# Antibody design against a DUF1797 protein

The target is the DUF1797 domain-containing protein from Eremococcus coleocola.

Target sequence: MSRSALSHIIKRLEIMQLSESDELRRFEVDDQEKCTVRWQAQTGLFILHDLDRDAYYYFDNLDLVAIEIYELLG

Starting Fv, with heavy (HC) and light (LC) chains each numbered sequentially: VH: QVQLVQSGAEVKKPGASVKVSCKASGYTFTDYAIGWFRQAPGQGLEWIGDIDPKRGVTNYNEIFKGKATMTADTSTNTAYMELSSLRSEDTAVYYCSRDIGPGTLDYWGQGTLVTVSS VL: DIQMTQRPDSLSASVGDRVTMSCKSSQSLRPPGIDIAMLTWYQQKPGQPPKLLIYWTSNRESGVPDRFSGSGSGTDFTFTISSLQPEDIATYYCQNSLQRPTTFGQGTKVEIK

A model of the two together, with the target as the first chain:
């Protein structure tokens, strides 16, 4: 259900925070990329790239970026 | 370790074209945009554009639209920038850089001098 | 487009001096929702490409000596070298890292007297 999908997103973001890598994570629906996310540990920010708008958004709160990803996938 | 290696210097006549290459290594090429910049002798830095290598999506500075063409080859981890209809004022050092977006440029190529003279 | 203005155009100082330069943007570099301005500083030594020193106002890139620092707010930024060294002879550029077109200041040239 929708909460299961959000929980999966949250888990992926938590793994990113625990990783020493700043690797990009890609989020898709039906093989179409909707956004990418990068964790920048030094600044404490998630960097969200909305691919359809070609716009960048910055979050210092994991829950907020997770909600935004969920809505973009929706 | 991250490295961007550019093609060598070029000498061109007005009206010609030049294609500069930028070979990336040490990171996942498709995860970062490549930005292109020029620096005329004794001048500051000017953004030409950027390319998303995975999607092939490009963004150009308005003043370079129709002048510059950026491409990327993910099979060779190489970005290219072609300049057409060269003029003497196109004489500059051209740089590629890795861009974590938009315009945060953590690694740079060594630069490619393009000299346009008759 | 966001215009970036640096001051001074050049400066000359002795080894060990504290060096300060400024950068001003024509509009805020602070994205919505966070209190960090997307202003980046580069060092360019003669004959070399630019090198990232400070990103997003005050974050020092890995391997950059801690004598280099940045500070500021949405439009007014300062770059400081706490104790100038001979190898710091370079031109320093600030840059809009917020949005396209990405724009640079005209540079501040630092020399040893």
């Amino acid at each position: 259900m929708s909460r299961s999908a959000l929980s999966h997103i949250i888990k992926r973001l938590e793994i990113m925070q625990l990783s020493e890598s700043d690797e990009l994570r890609r989020f898709e629906v039906d093989d179409q990329e909707k956004c990418t996310v990068r964790w920048q540990a030094q600044t404490g920010l998630f960097i969200l790239h909305d691919l359809d708008r070609d716009a960048y958004y910055y979050f210092d709160n994991l829950d907020l970026v997770a909600i935004e990803i969920y809505e973009l996938l929706g | 370790q991250v490295q961007l290696v550019q093609s060598g210097a070029e000498v061109k006549k007005p009206g010609a074209s030049v294609k500069v290459s930028c070979k990336a290594s040490g990171y996942t090429f498709t995860d970062y945009a490549i930005g292109w910049f020029r620096q005329a002798p004794g001048q500051g830095l000017e953004w030409i554009g950027d390319i998303d290598p995975k999607r092939g999506v490009t963004n150009y500075n308005e003043i370079f639209k129709g002048k510059a063409t950026m491409t990327a080859d993910t099979s060779t981890n190489t970005a290219y920038m072609e300049l057409s209809s060269l003029r003497s004022e196109d004489t500059a050092v051209y740089y590629c850089s890795r861009d974590i977006g938009p315009g945060t440029l953590d690694y740079w190529g060594q630069g490619t001098l393009v000299t346009v003279s008759s | 487009d966001i215009q970036m203005t640096q001051r001074p155009d050049s400066l000359s100082a002795s080894v060990g001096d504290r060096v300060t330069m400024s950068c001003k943007s024509s509009q805020s570099l602070r994205p919505p929702g966070i209190d960090i301005a997307m202003l980046t500083w580069y060092q360019q030594k003669p004959g070399q490409p630019p090198k990232l020193l400070i990103y997003w106002t005050s974050n020092r890139e890995s391997g950059v000596p801690d004598r280099f620092s940045g500070s500021g707010s949405g439009t007014d930024f300062t770059f400081t070298i706490s104790s100038l060294q001979p190898e710091d002879i370079a031109t320093y550029y600030c840059q809009n890292s917020l949005q396209r077109p990405t724009t640079f200041g005209q540079g501040t040239k630092v020399e040893i007297k």

All structures and effects on binding here come from a model's assessment of the interface, not from measurement.

## CDR-H3 and CDR-H2

Problem: With the starting design as the template, what does HC P102F do in CDR-H3?

Solution: Computed binding drops sharply. HC Pro102 rests against target Tyr56, while the phenylalanine variant cannot be placed reliably. Proline's compact, rigid ring may shape the loop for this surface.

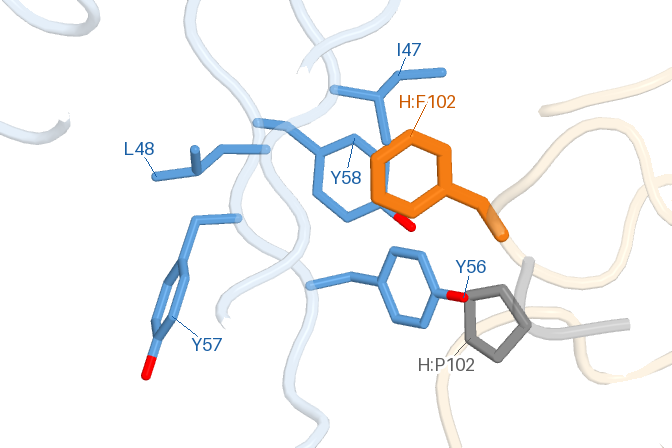
HC P102F overlaid on the template's pose near target Tyr56 and Tyr58, with the old side chain gray, the new one orange and target residues blue. Only one of the repeated predictions is pictured each time, with dashes for its possible hydrogen bonds; the text counts only contacts that most of the models share.

Problem: How does HC P102L fare?

Solution: It is much less likely to bind, by the model, and its position is uncertain. Leucine is also nonpolar, so hydrophobicity alone seems unable to replace proline against target Tyr56.

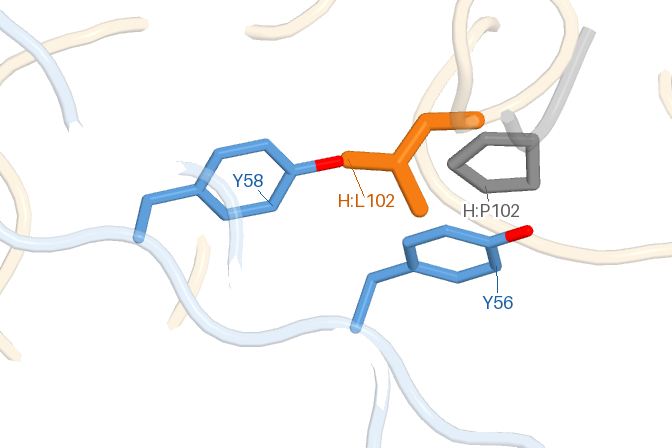
HC P102L overlaid on the template's pose, with target Tyr56 and Tyr58.

Problem: What follows from HC R55M in CDR-H2?

Solution: This swap is predicted to impair binding severely. HC Arg55 lies against target Leu51, but methionine yields no dependable complex. It keeps a long chain, suggesting that arginine's charged tip matters.

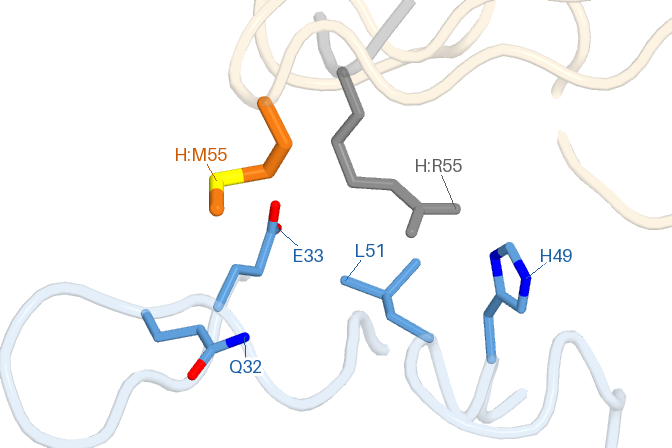
HC R55M with target Glu33, His49 and Leu51.

Problem: What does LC I34D do in CDR-L1?

Solution: Computed binding falls steeply. LC Ile34 nestles against target Leu45 and Tyr58, whereas the variant has no clear placement. Burying a charge in this hydrophobic patch is probably costly.

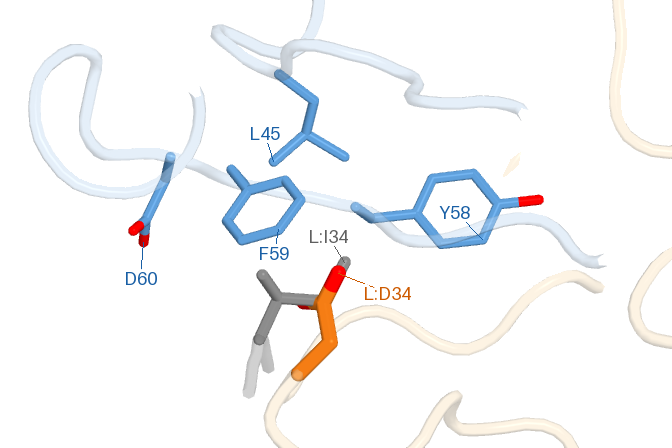
LC I34D overlaid on the template's pose, with target Leu45, Tyr58 and Asp60.

## The heavy-chain loops and CDR-L1

Problem: How does HC R55T compare with the template?

Solution: By the model, it is far less likely to bind, and no settled arrangement emerges. Threonine is polar but short and neutral, so it may lack arginine's reach toward target Leu51 as well as its charge.

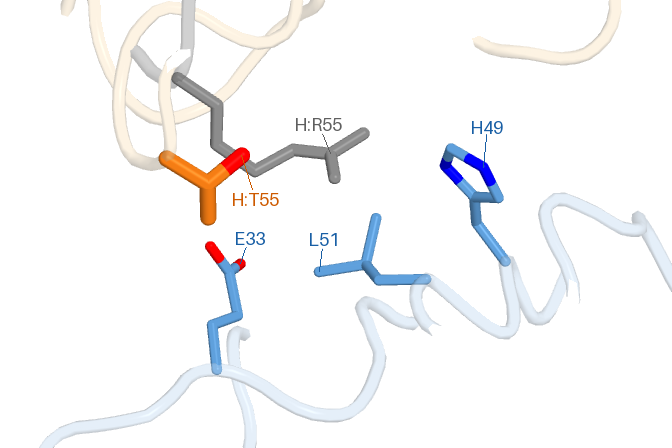
HC R55T beside target Glu33, His49 and Leu51.

Problem: What happens with LC I34Y?

Solution: A large loss of binding is predicted. Isoleucine's fit against target Leu45 and Tyr58 gives way to an uncertain complex. Together with aspartate, this suggests a preference for a moderately sized aliphatic group.

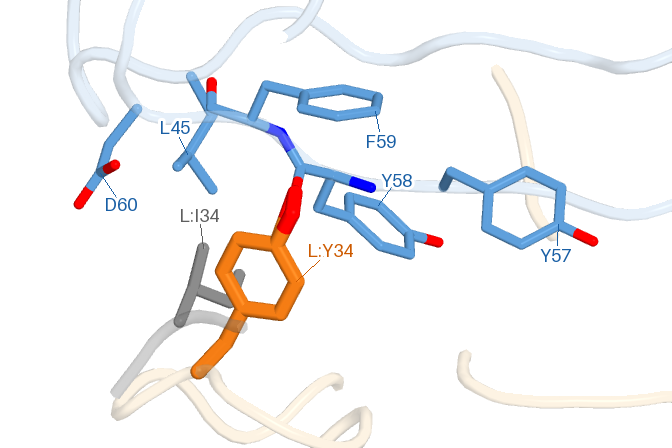
LC I34Y with target Leu45, Tyr58 and Asp60.

Problem: What is the effect of LC M38W in CDR-L1?

Solution: Computed binding goes far down. Flexible LC Met38 leans on target Tyr58, and the model cannot position the tryptophan variant with confidence. The rigid double ring may crowd this spot.

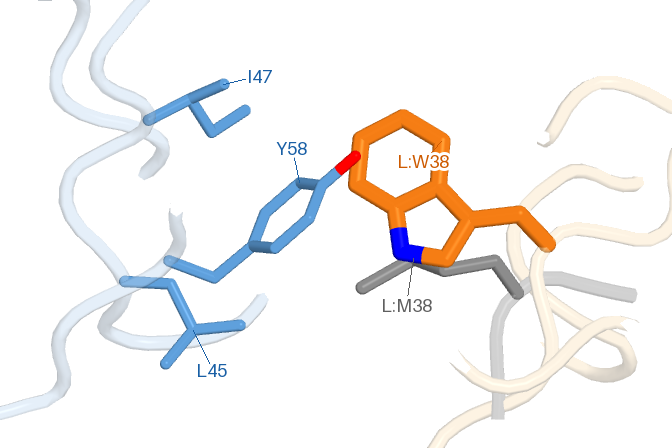
LC M38W with target Leu45, Ile47 and Tyr58.

Problem: How does HC Y32I fare in CDR-H1?

Solution: It is predicted to impair binding greatly. HC Tyr32 lies along target Arg38 and hydrogen-bonds to it. Isoleucine has neither a ring nor a polar group, which may explain why no reliable complex appears.

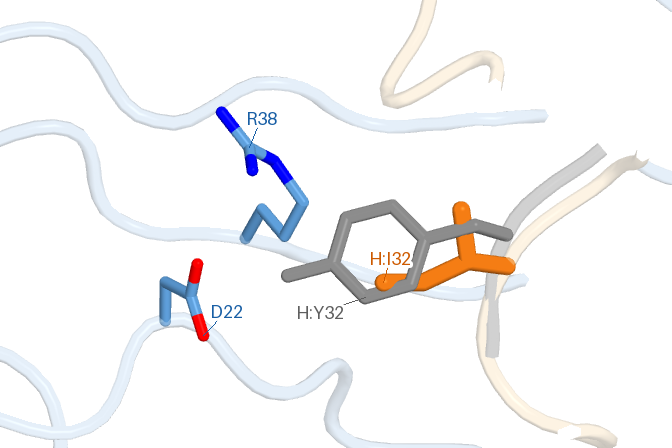
HC Y32I with target Asp22 and Arg38.

Problem: What does LC P31R do in CDR-L1?

Solution: The model finds binding much less likely. LC Pro31 sits against target Tyr58, while arginine leaves the placement unresolved. A long, charged residue may disturb both this contact and the loop's shape. The starting design remains the template.

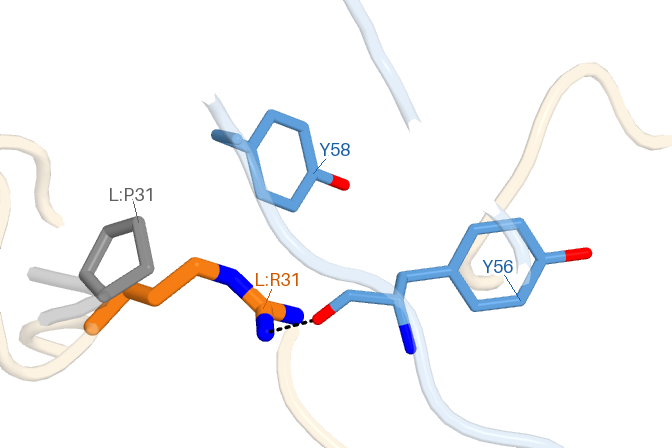
LC P31R with target Tyr56 and Tyr58.

## CDR-L2 and CDR-H3

Problem: What comes of LC N59Y in CDR-L2?

Solution: Computed binding goes up, and this design becomes the template. LC Asn59 only grazes target Gln42 and Thr43, whereas tyrosine settles against both. Its broad ring probably covers a stretch of target loop that asparagine hardly reaches.

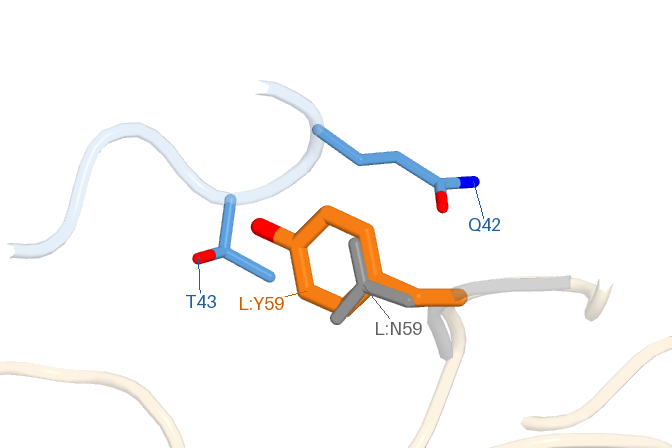
LC N59Y with target Gln42 and Thr43.

Problem: How does HC P102S fare on this template?

Solution: It is predicted to impair binding heavily. Serine trades proline's contact with target Tyr56 for a hydrogen bond to target Tyr58. Elsewhere, LC Arg100 gains a hydrogen bond to the backbone of target Asp54, and framework LC Tyr55 loses its packing against target Gln42. The new bonds apparently cannot replace proline's fit and rigidity.

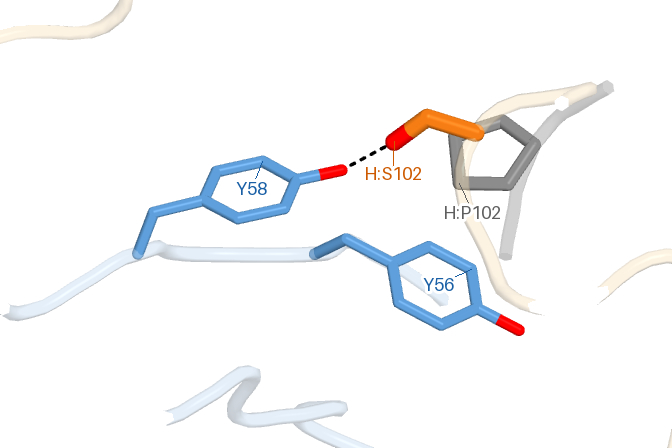
HC P102S with target Tyr56 and Tyr58.

Problem: What about the neighbouring swap, HC G101P?

Solution: Computed binding is essentially unchanged, so the template stays. Proline presses against target Tyr56, which glycine merely brushes. HC Pro102 gains contact with target Tyr58, but LC Ile36 loses contact with target Leu45. These changes may cancel out.

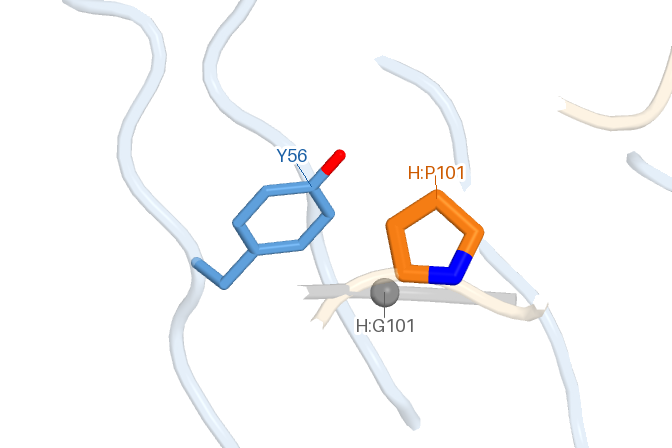
HC G101P with target Tyr56.

## Across the heavy-chain loops

Problem: What does HC Y32H do in CDR-H1?

Solution: The design is less likely to bind, by the model. Histidine keeps a hydrogen bond to target Arg38 but loses tyrosine's packing against it, suggesting that the larger ring contributes too.

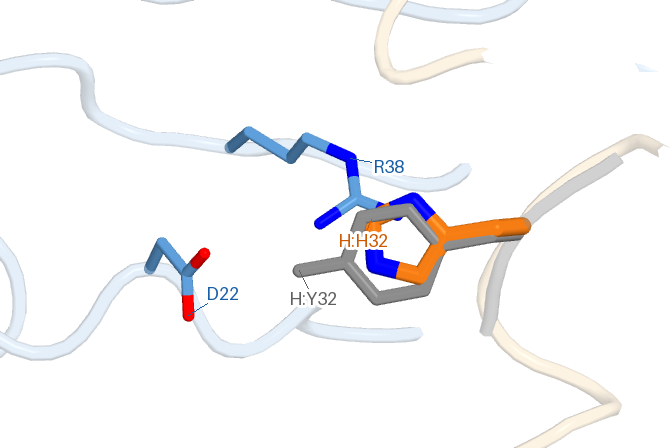
HC Y32H with target Asp22 and Arg38.

Problem: How does HC A33R fare in the same loop?

Solution: Computed binding plunges. HC Ala33 has no consistent target contact, and the arginine variant lacks a trustworthy placement, so contacts do not explain this round.

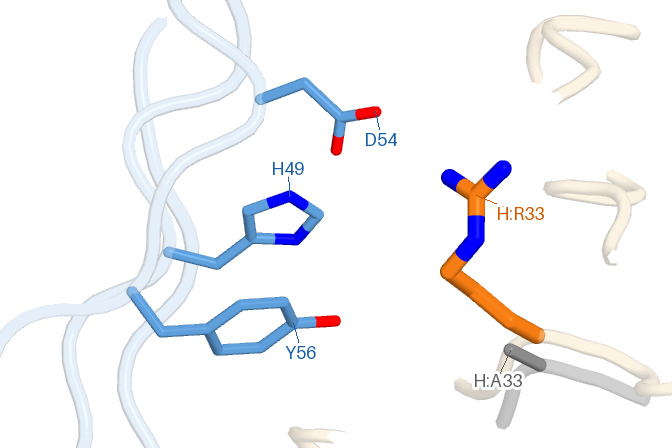
HC A33R with target His49, Asp54 and Tyr56.

Problem: What follows from HC R55V in CDR-H2?

Solution: Binding is predicted to suffer badly. In this template, HC Arg55 touches target Leu51 and hydrogen-bonds to its backbone. Valine's side chain cannot make that bond, a possible reason the modelled complex becomes uncertain.

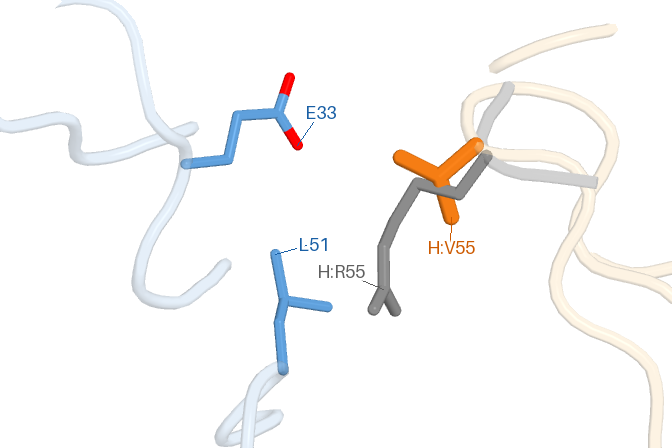
HC R55V overlaid on the template's pose, with target Glu33 and Leu51.

Problem: What is the effect of HC G101T in CDR-H3?

Solution: The swap is predicted to improve binding and joins the template. Where glycine skims target Tyr56, threonine fits against both target Ile47 and Tyr56. LC Ile34 also gains contact with target Asp60, and LC Arg100 hydrogen-bonds to the backbone of target Asp54. A small branched side chain may fill the space without proline's backbone constraint.

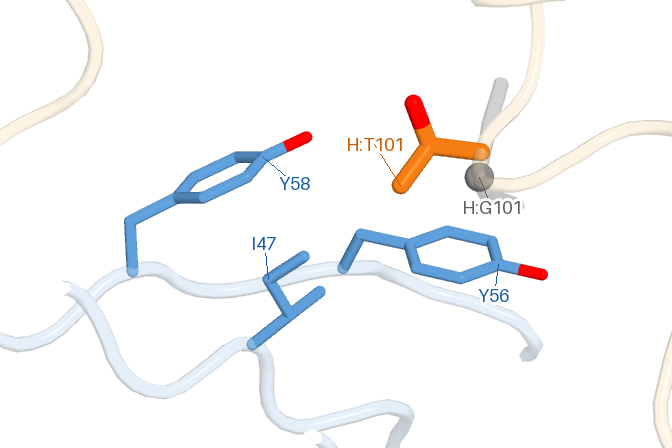
HC G101T with target Ile47, Tyr56 and Tyr58.

Problem: With HC Thr101 in place, what does HC A33R do?

Solution: Computed binding goes down, and the template keeps alanine. Arginine forms a salt bridge with target Asp54, where alanine has no steady partner. That gain does not explain the decline, though crowding or the cost of burying a charge might.

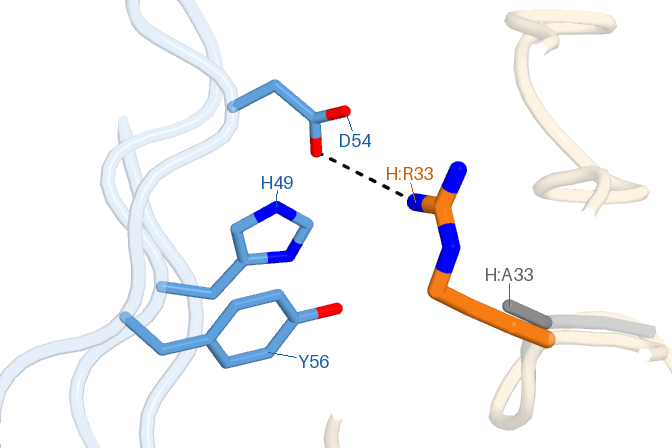
HC A33R beside target His49, Asp54 and Tyr56.

## The whole interface

The best design carries LC N59Y and HC G101T. By the model, it is far more likely to bind than the starting design, and its interface is predicted with confidence.

Final sequence: VH: QVQLVQSGAEVKKPGASVKVSCKASGYTFTDYAIGWFRQAPGQGLEWIGDIDPKRGVTNYNEIFKGKATMTADTSTNTAYMELSSLRSEDTAVYYCSRDITPGTLDYWGQGTLVTVSS VL: DIQMTQRPDSLSASVGDRVTMSCKSSQSLRPPGIDIAMLTWYQQKPGQPPKLLIYWTSYRESGVPDRFSGSGSGTDFTFTISSLQPEDIATYYCQNSLQRPTTFGQGTKVEIK

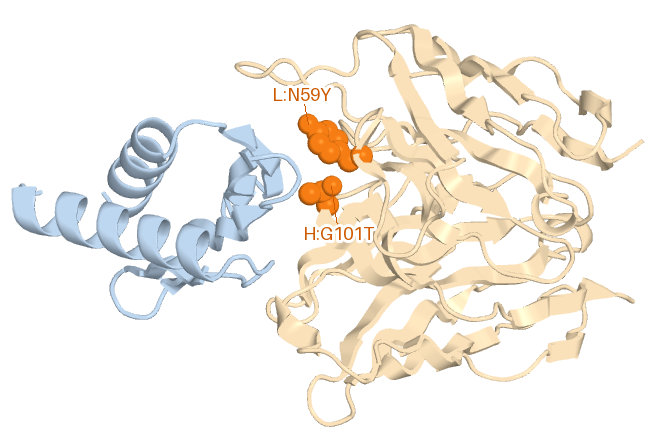
The final complex, with the target pale blue, the binder pale orange and the LC N59Y and HC G101T side chains as orange spheres.

The predictions favor close, largely nonpolar coverage of the target strands bearing Leu45, Ile47, Tyr56 and Tyr58. That means prolines at HC 102 and LC 31, aliphatic LC Ile34, flexible LC Met38 and small, branched HC Thr101. Beside this patch, they favor tyrosine at LC 59 against target Gln42 and Thr43.

Among the polar contacts, they favor HC Tyr32 for both packing and hydrogen bonding with target Arg38. They also favor HC Arg55, which in the final design meets target Leu51 and forms a salt bridge with target Asp54. LC Trp56 covers much of the hydrophobic patch, and HC Asp31, HC Lys54 and LC Arg100 pair with target Arg26, Glu33 and Asp54 respectively, although no round tests these binder positions.

The predictions disfavor replacing the contact prolines, putting charge or large rings at the tested CDR-L1 positions, neutralizing HC Arg55, shrinking HC Tyr32 and placing arginine at HC 33. Both predicted gains come from turning a glancing contact into a snug one, while a new hydrogen bond or salt bridge alone is no assurance of improvement.